Q: The target is a ChrR-like cupin domain-containing protein, with this sequence: MSNAIVSKALEAIARHVGVEDSPWIPNHLFPGVEFRLLQADVKRGFHVMAGRLPGDLGVEIHRHTGPVQMFTLAGAWKYLEHEFVNRAGSYLYEPVDSVHTFHVLPGDEITETLSVVHGDTEYLDEDGKVVKRSNAALTLANYYASCEQAGVPRSNAILL

The starting minibinder is: KKMILLMYYKNKKGKVMREVAKIFDEEDKEEAFDELLKEVLKAIKENGEEKDAEIVYYMFDLD

Modelled complex:
């Protein structure tokens, strides 16, 4: 028996990113927001990110062109369109084409999230027209800029 | 060699507007810059902010 089977299996190796490999950094565009970028697969069009969000943080109404998986680890946030509140332990699934307005509940507690975001995030005006767009490429670019502004080196452990 | 460009503008209140990014081969750097600049300038004009907009960009080697 050759090692060909073992060699091929080793090509598909689990990848690990710990906190030391991708530390929390301040987001250069959003004061009070910190994040860890874990993965930015531009070719397949998705990213994985952890966020630390201050109370009352709002994100304008937007549409996701791919599914989103959202885990809440601390604090509290909700979509203005829904009654439920996400708290530690909550799992939220966004189907393709979901539209909502994100808001962190008021207070001093920092809200911590982990998200897997596929496709684009399309920000909408009052007529439902797309006025701004985000995706894995923009997320990666913002990570690079945030590292530069914070004076920290870019992590070589970010999965691309 | 791949590179990544981030561009946006700030309005007179300092709000970040029209963020765009592109990944490109190093030899296409001028073309990529011109493409994103056109997009940002279009947004500035559409919002009537020609007199007050501050354009910001970052360009990095992609690891």
């Amino acid at each position: 028996m050759s090692n060909a089977i073992v060699s091929k299996a080793l090509e598909a190796i689990a990848r690990h990113v710990g906190v030391e490999d991708s530390p929390w950094i301040p987001n250069h565009l959003f004061p009070g927001v910190e994040f860890r970028l874990l993965q930015a697969d531009v070719k397949r069009g998705f990213h994985v990110m952890a966020g630390r969000l201050p109370g009352d943080l709002g994100v304008e109404i937007h549409r996701h062109t791919g599914p989103v998986q959202m885990f809440t680890l601390a604090g509290a946030w909700k979509y203005l369109e829904h009654e439920f509140v996400n708290r530690a332990g909550s799992y939220l699934y966004e189907p393709v084409d979901s539209v909502h307005t994100f808001h962190v509940l008021p207070g001093d507690e920092i809200t911590e999230t982990l998200s897997v975001v596929h496709g684009d995030t399309e920000y909408l005006d009052e007529d439902g027209k797309v006025v701004k767009r985000s995706n894995a490429a923009l997320t990666l670019a913002n990570y690079y800029a945030s590292c530069e502004q914070a004076g920290v080196p870019r992590s070589n452990a970010i999965l691309l | 060699k791949k590179m990544i460009l981030l561009m946006y503008y700030k309005n007179k209140k300092g709000k970040v507007m029209r963020e765009v990014a592109k990944i490109f081969d190093e030899e296409d750097k001028e073309e990529a810059f011109d493409e994103l600049l056109k997009e940002v300038l279009k947004a500035i004009k559409e919002n009537g902010e020609e007199k007050d907009a501050e354009i910001v960009y970052y360009m990095f080697d992609l690891d």

A: All structures and binding effects discussed here are predicted by computation rather than measured.

Q: What does p.Leu6Ala do to the binder?

A: Leu6, in the binder's first strand, rests against target Ala141 and Asn142. The mutant is a much poorer predicted binder. Alanine only grazes target Leu138 and Ala141, and binder Tyr8, Tyr58 and Asp63 also lose contacts. A methyl group is probably too small to seat the strand against the target helix.

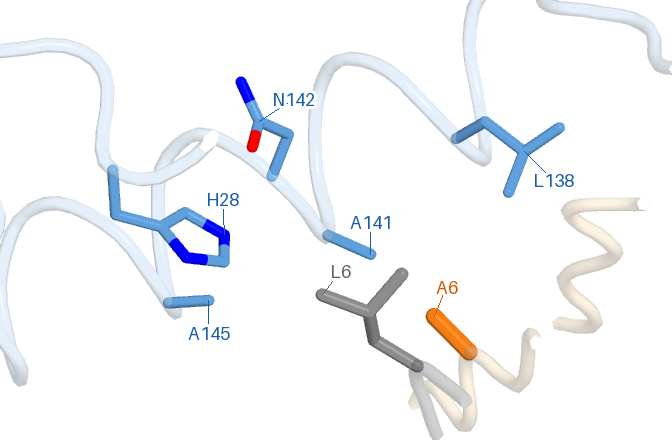
The p.Leu6Ala site, with the old side chain gray, the new one orange, and target residues including Leu138, Ala141 and Asn142 blue. Each close-up shows one of several predicted models, with close polar atoms joined by dashes; the text counts only contacts that most of the models share.

Q: What about p.Glu19Tyr?

A: Glu19, in the second strand, lies against target Leu138. Predicted binding is much stronger with tyrosine, and this mutant becomes the parent sequence. The ring keeps that contact and also reaches target Leu29, Phe30, Lys132 and Ser134. A large, uncharged side chain likely suits this mostly hydrophobic patch better than a carboxylate, which is costly to remove from water.

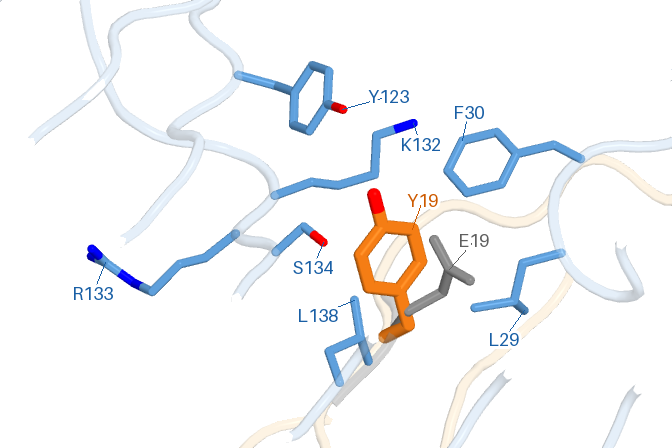
The p.Glu19Tyr site among target Leu29, Phe30, Lys132, Ser134 and Leu138.

Q: How does p.Lys51Asp fare?

A: Lys51 sits in a binder loop with no lasting target contact. Predicted affinity is much lower. Aspartate finds no partner either, so the contacts do not explain the loss.

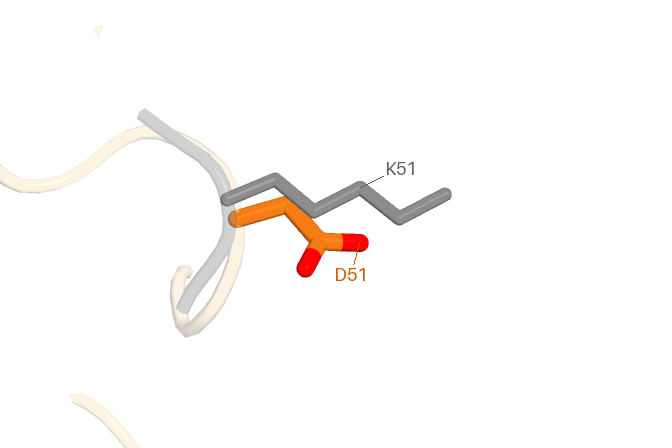
The p.Lys51Asp site, with no target residue near enough to show.

Q: And p.Ile23Thr?

A: Ile23, in the second strand, leans on target Val42. Predicted binding is much weaker, and the mutant cannot be placed reliably on the target. The smaller, more polar threonine may give up a needed hydrophobic contact.

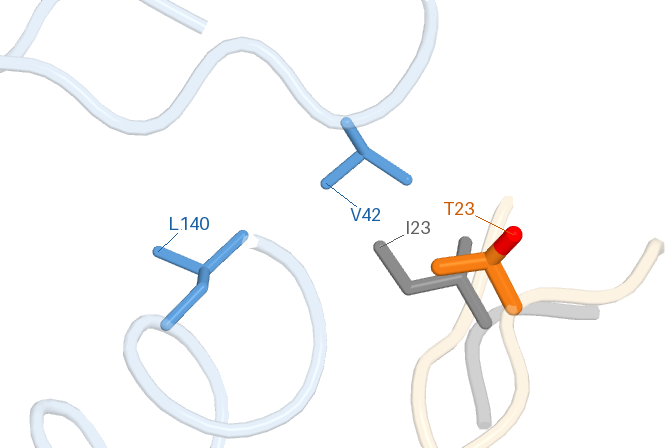
The p.Ile23Thr site beside target Val42 and Leu140.

Q: What happens with p.Asn47Arg/p.Tyr58Lys/p.Asp61Glu?

A: Asn47, in the binder's helix, has no regular target partner. In the third strand, Tyr58 hydrogen-bonds to target His28 and Gln149 and rests on His28 and Ala145, while Asp61 makes a backbone hydrogen bond to target Arg154. This mutant is a better predicted binder, and all three mutations enter the parent sequence. Lys58 stays on target Ala145 and trades the hydrogen bonds for a salt bridge with target Glu148. Glu61 keeps the backbone bond, Arg47 stays unengaged, and binder Val16 leaves target Leu29. The salt bridge plausibly helps, but no mutation can be credited separately.

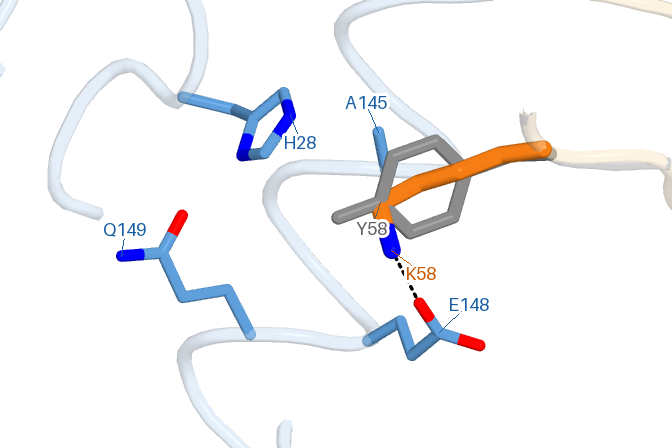
The p.Tyr58Lys site with target His28, Ala145, Glu148 and Gln149.

Q: What does p.Met17Phe do?

A: Met17, in the second strand, only brushes target Val131 and Lys132. With phenylalanine, predicted affinity is much lower. The ring just grazes target Val131, and binder Lys58 gains contact with target His28. These small shifts leave the drop unexplained.

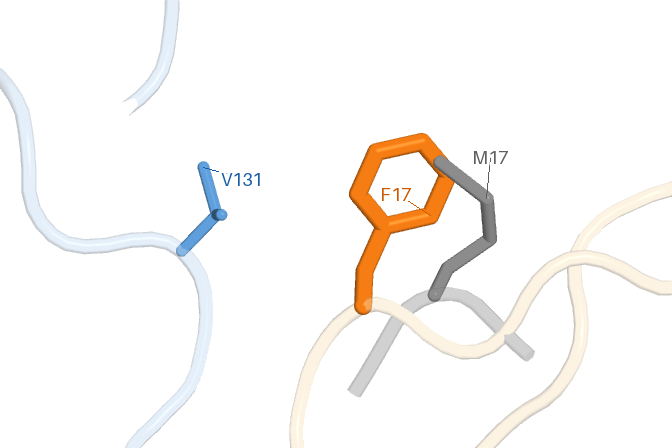
The p.Met17Phe site next to target Val131.

Q: How about p.Lys42Glu?

A: Lys42, in the binder's helix, makes no sustained target contact. Predicted binding is essentially unchanged, and the parent sequence stays. Glutamate is also unengaged, though binder Val16 returns to target Leu29. Charge here seems to matter little.

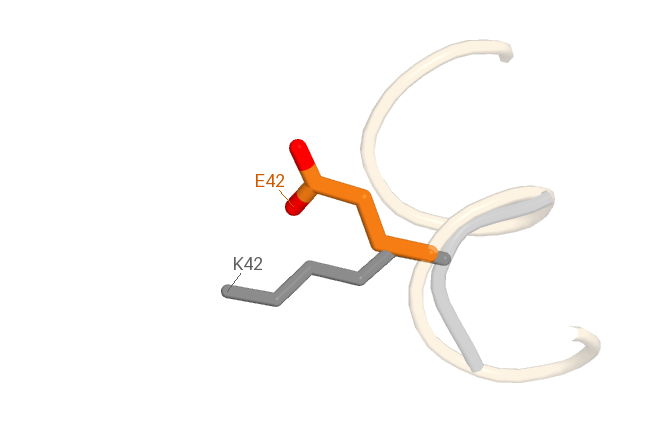
The p.Lys42Glu site, with no target residue within drawing range.

Q: What comes of p.Lys15Met?

A: Lys15, in a binder loop, has a glancing contact with target Glu60. The result is a much poorer predicted binder. Methionine has no consistent target contact. Losing a loose attraction between opposite charges might contribute, though so faint a contact is thin evidence.

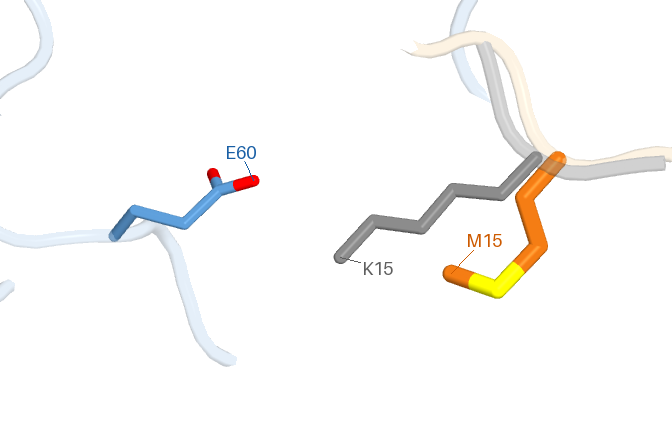
The p.Lys15Met site near target Glu60.

Q: And p.Leu6Tyr?

A: In the parent sequence, Leu6 sits on target Ala141. Tyrosine makes predicted binding much weaker, and no dependable arrangement of the complex emerges. Taken with the alanine result, this suggests a space that fits leucine, with a phenol ring too bulky.

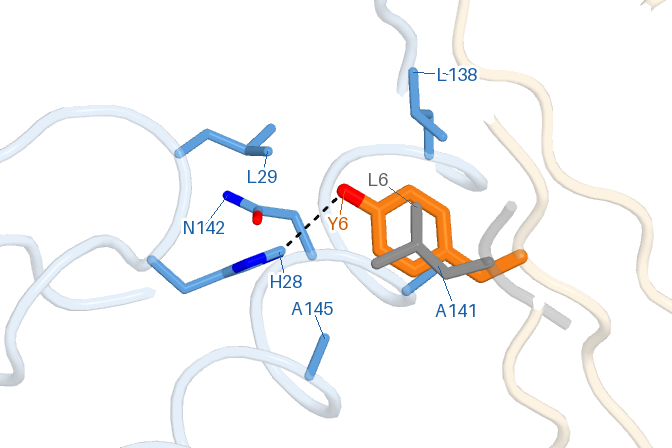
The p.Leu6Tyr site with target residues including Leu138, Ala141 and Asn142.

Q: What is the effect of p.Ile4Met/p.Lys15Thr/p.Met17Phe?

A: Ile4, in the first strand, nestles against target Leu140, Ala141 and Tyr144. Binder Lys15 skims target Glu60, and binder Met17 skims target Val131 and Lys132. Predicted affinity is much lower. Met4 keeps the same partners, Thr15 has none, and Phe17 settles on target Val131. Binder Tyr19 gains hydrogen bonds to target His28 and Asn142, but binder Tyr8 loses its bond to His28 and its contact with target Leu29, and binder Arg18 loses its bond to target Val131. Since p.Met17Phe is unfavorable alone, it may contribute, but the effects cannot be separated.

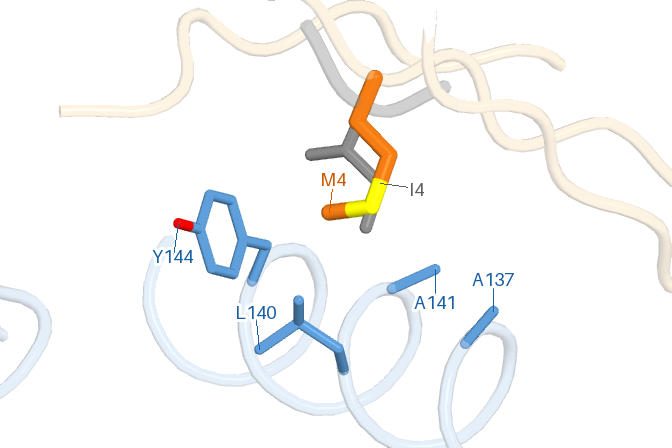
The p.Ile4Met site with target Ala137, Leu140, Ala141 and Tyr144.

Q: How does p.Ile4Leu compare with the parent sequence?

A: It replaces the same isoleucine that meets target Leu140, Ala141 and Tyr144. The mutant is a much poorer predicted binder, with no trustworthy placement. The two side chains are equal in size, so shape probably matters: isoleucine branches next to the backbone, which also favors a strand.

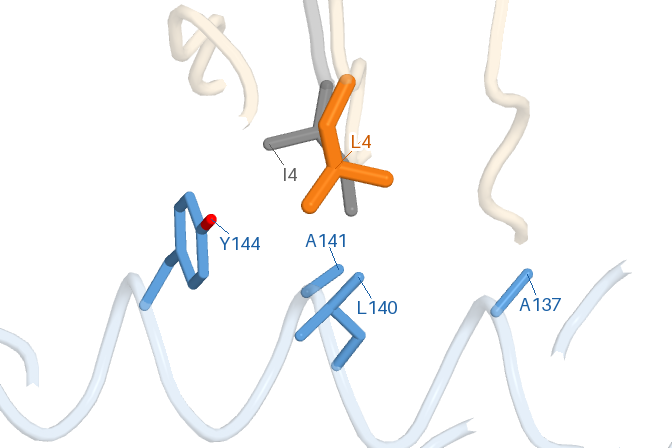
The p.Ile4Leu site facing target Ala137, Leu140, Ala141 and Tyr144.

Q: What about p.Lys15Asp/p.Tyr19Glu/p.Phe60Leu?

A: Lys15 grazes target Glu60, Tyr19 covers the patch around target Phe30 and Leu138, and Phe60, in the third strand, lies on target Tyr144, Ala145 and Glu148. Predicted binding is much weaker, and the binder's position is uncertain. Undoing the earlier gain at position 19 is a likely cause, though the other mutations may add to it.

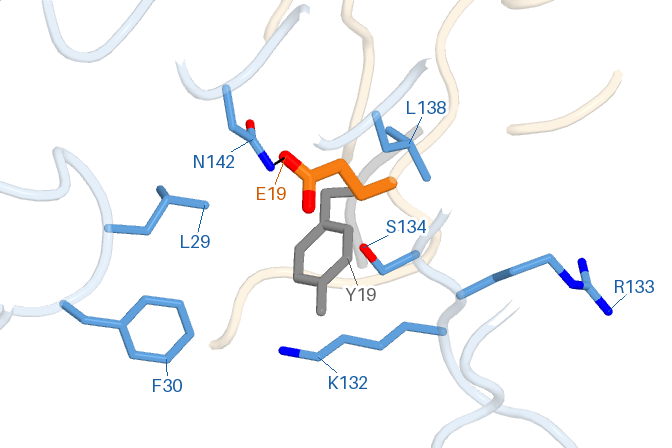
The p.Tyr19Glu site with target residues including Leu29, Phe30, Lys132 and Leu138.

Q: What does p.Leu6Ala do in the current parent sequence?

A: Leu6 still rests on target Ala141. Once again, predicted affinity is much lower. Alanine hardly reaches that residue, and binder Tyr8 and Arg18 lose their hydrogen bonds, with Arg18 now near the like-charged target Arg133. Binder Ala21 gains target Ala137 and binder Arg47 forms a salt bridge with target Asp125, but these apparently cannot replace leucine's packing.

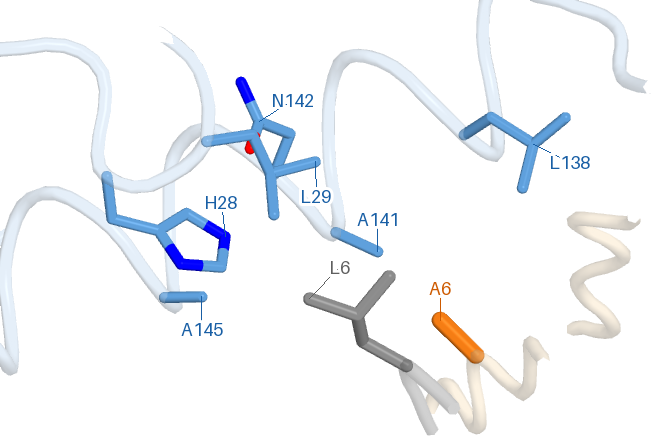
The p.Leu6Ala site with target residues including His28, Leu29 and Ala141.

Q: And p.Arg18Ile?

A: Arg18, in the second strand, lies against target Val131 and hydrogen-bonds to its backbone. Isoleucine gives a much poorer predicted binder. It contacts target Lys132 instead, while binder Tyr19 loses target Ser134 and binder Val16 regains target Leu29. Losing the hold on Val131 with nothing to replace it may be the cost.

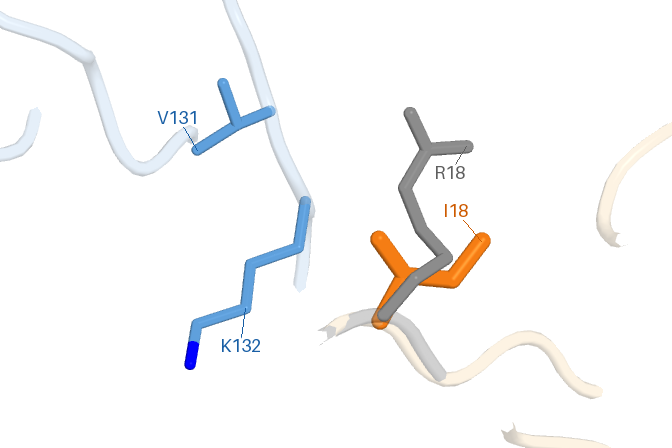
The p.Arg18Ile site beside target Val131 and Lys132.

Q: How does p.Leu5Arg/p.Ile23Val/p.Phe60Thr fare?

A: Leu5, in the first strand, scarcely reaches target Ala141. Binder Ile23 meets target Val42, and binder Phe60 covers target Tyr144, Ala145 and Glu148. Predicted binding is much weaker, with no reliable picture of the complex. Shrinking two hydrophobic contact residues while adding a charge could disturb the interface or the fold, but each mutation's share is unknown.

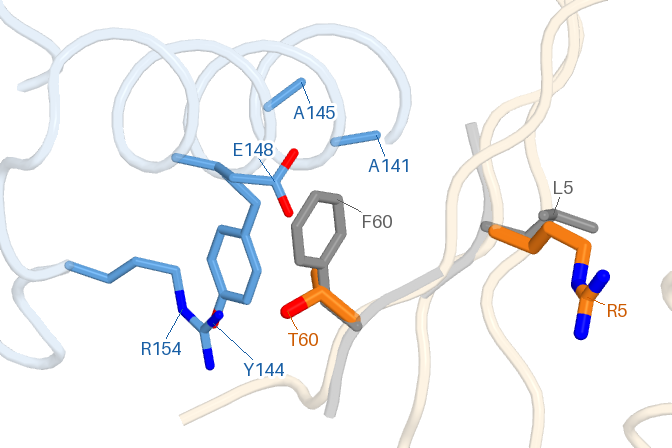
The p.Phe60Thr and p.Leu5Arg sites, overlaid on the parent sequence's pose, with target Ala141, Tyr144, Ala145, Glu148 and Arg154.

Q: What happens with p.Tyr19Arg?

A: Tyr19 spans target Leu29, Phe30, Lys132, Ser134 and Leu138. With arginine, predicted affinity is much lower, and where the binder sits is unclear. Like glutamate, arginine probably pays for bringing charge into a hydrophobic patch, and target Lys132 may repel it.

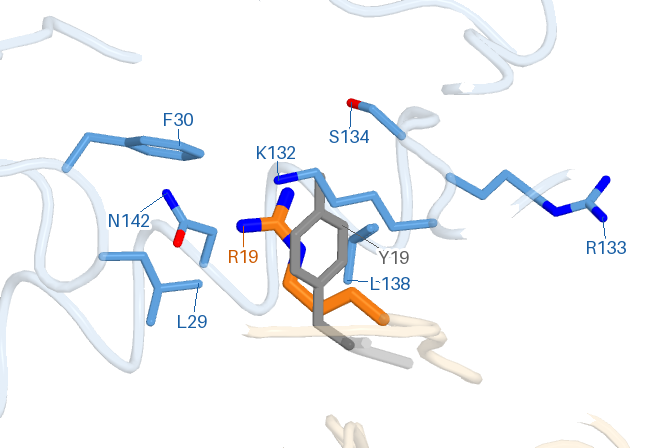
The p.Tyr19Arg site with target residues including Phe30, Lys132, Arg133 and Leu138.

Q: What about p.Tyr8Phe?

A: Tyr8, in the first strand, touches target His28 and Leu29 and hydrogen-bonds to the histidine. This mutant is a much poorer predicted binder. Phenylalanine keeps only Leu29, and binder Arg18 loses its bond to target Val131 and sits near target Arg133. Only a hydroxyl is removed, so its hydrogen bond likely helps position the binder.

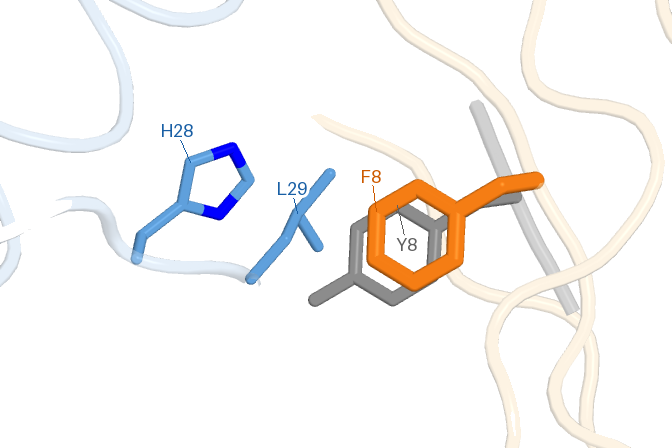
The p.Tyr8Phe site beside target His28 and Leu29.

Q: And p.Tyr19Met?

A: The parent sequence's Tyr19 contacts target Leu29, Phe30, Lys132, Ser134 and Leu138. Predicted affinity is about the same, so tyrosine stays. Methionine keeps all those partners except Leu29, which binder Val16 picks up. Binder Val16 and Arg18 also make backbone hydrogen bonds to target Lys132 and Val131, respectively, the latter replacing Arg18's earlier bond. The patch seems to need uncharged bulk more than an aromatic ring.

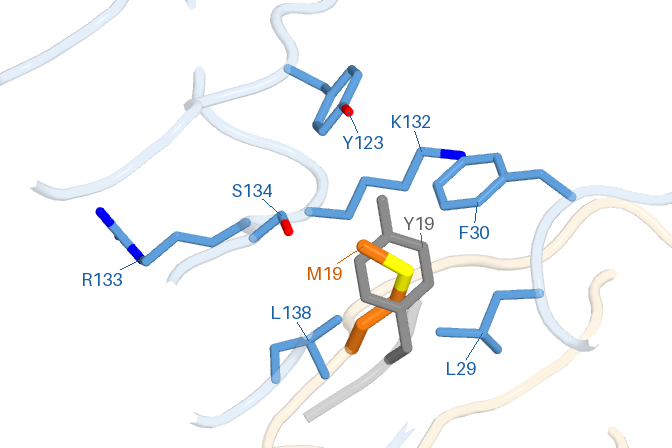
The p.Tyr19Met site among target Leu29, Phe30, Lys132, Ser134 and Leu138.

Q: What does p.Arg18Tyr do?

A: Arg18 rests on target Val131 and bonds to its backbone. Predicted binding is stronger, and the mutant becomes the parent sequence. Tyr18 lies against target Lys132 and binder Val16 regains target Leu29, as with isoleucine. Here, however, binder Arg47 takes over the hydrogen bond to the Val131 backbone, and binder Tyr19 keeps target Ser134. Those differences may explain why the two substitutions diverge.

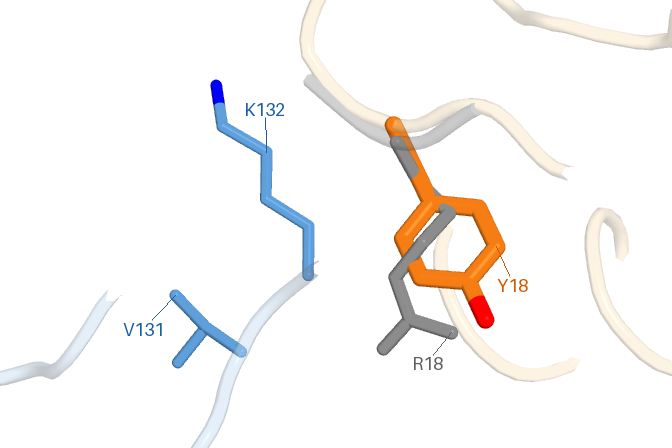
The p.Arg18Tyr site next to target Val131 and Lys132.

Q: Which design is best overall?

A: The one carrying p.Arg18Tyr/p.Glu19Tyr/p.Asn47Arg/p.Tyr58Lys/p.Asp61Glu is a much better predicted binder than the start, with a confidently modelled interface. Its sequence is: KKMILLMYYKNKKGKVMYYVAKIFDEEDKEEAFDELLKEVLKAIKERGEEKDAEIVYKMFELD

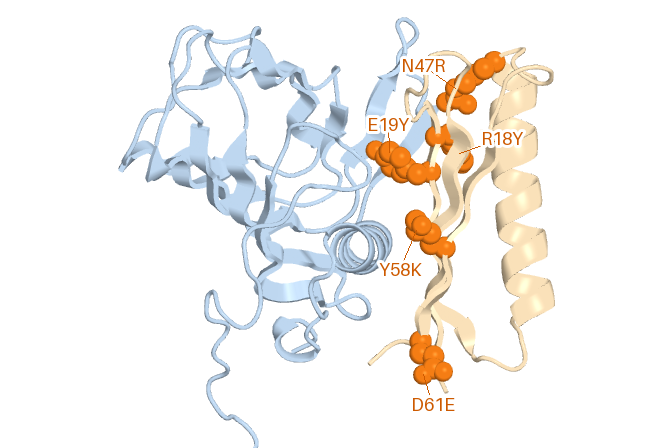
The whole final complex, with the target pale blue, the binder pale orange and side chains that differ from the start as orange spheres.

Q: What does this target want from a binder?

A: The predictions favor a closely fitted hydrophobic sheet against the target helix running through Leu138, Ala141 and Tyr144. On the binder, that means branched Ile4, medium-sized Leu6 and probably aromatic Phe60, with Ile23 on target Val42. Position 19 favors a large, uncharged residue, tyrosine or methionine, and Tyr8 appears to need its hydroxyl for target His28.

Around that core, they favor binder Tyr18 on target Lys132, with binder Arg47 bonding to the backbone of target Val131. Binder Lys58 and Asp63 pair with target Glu148 and Arg154, though neither salt bridge is tested alone. The predictions disfavor charge at binder position 19, resizing Leu6, reshaping Ile4, threonine at 23 and isoleucine at 18. They also favor keeping binder Lys15, Met17 and Lys51, even though these make little or no contact with the target.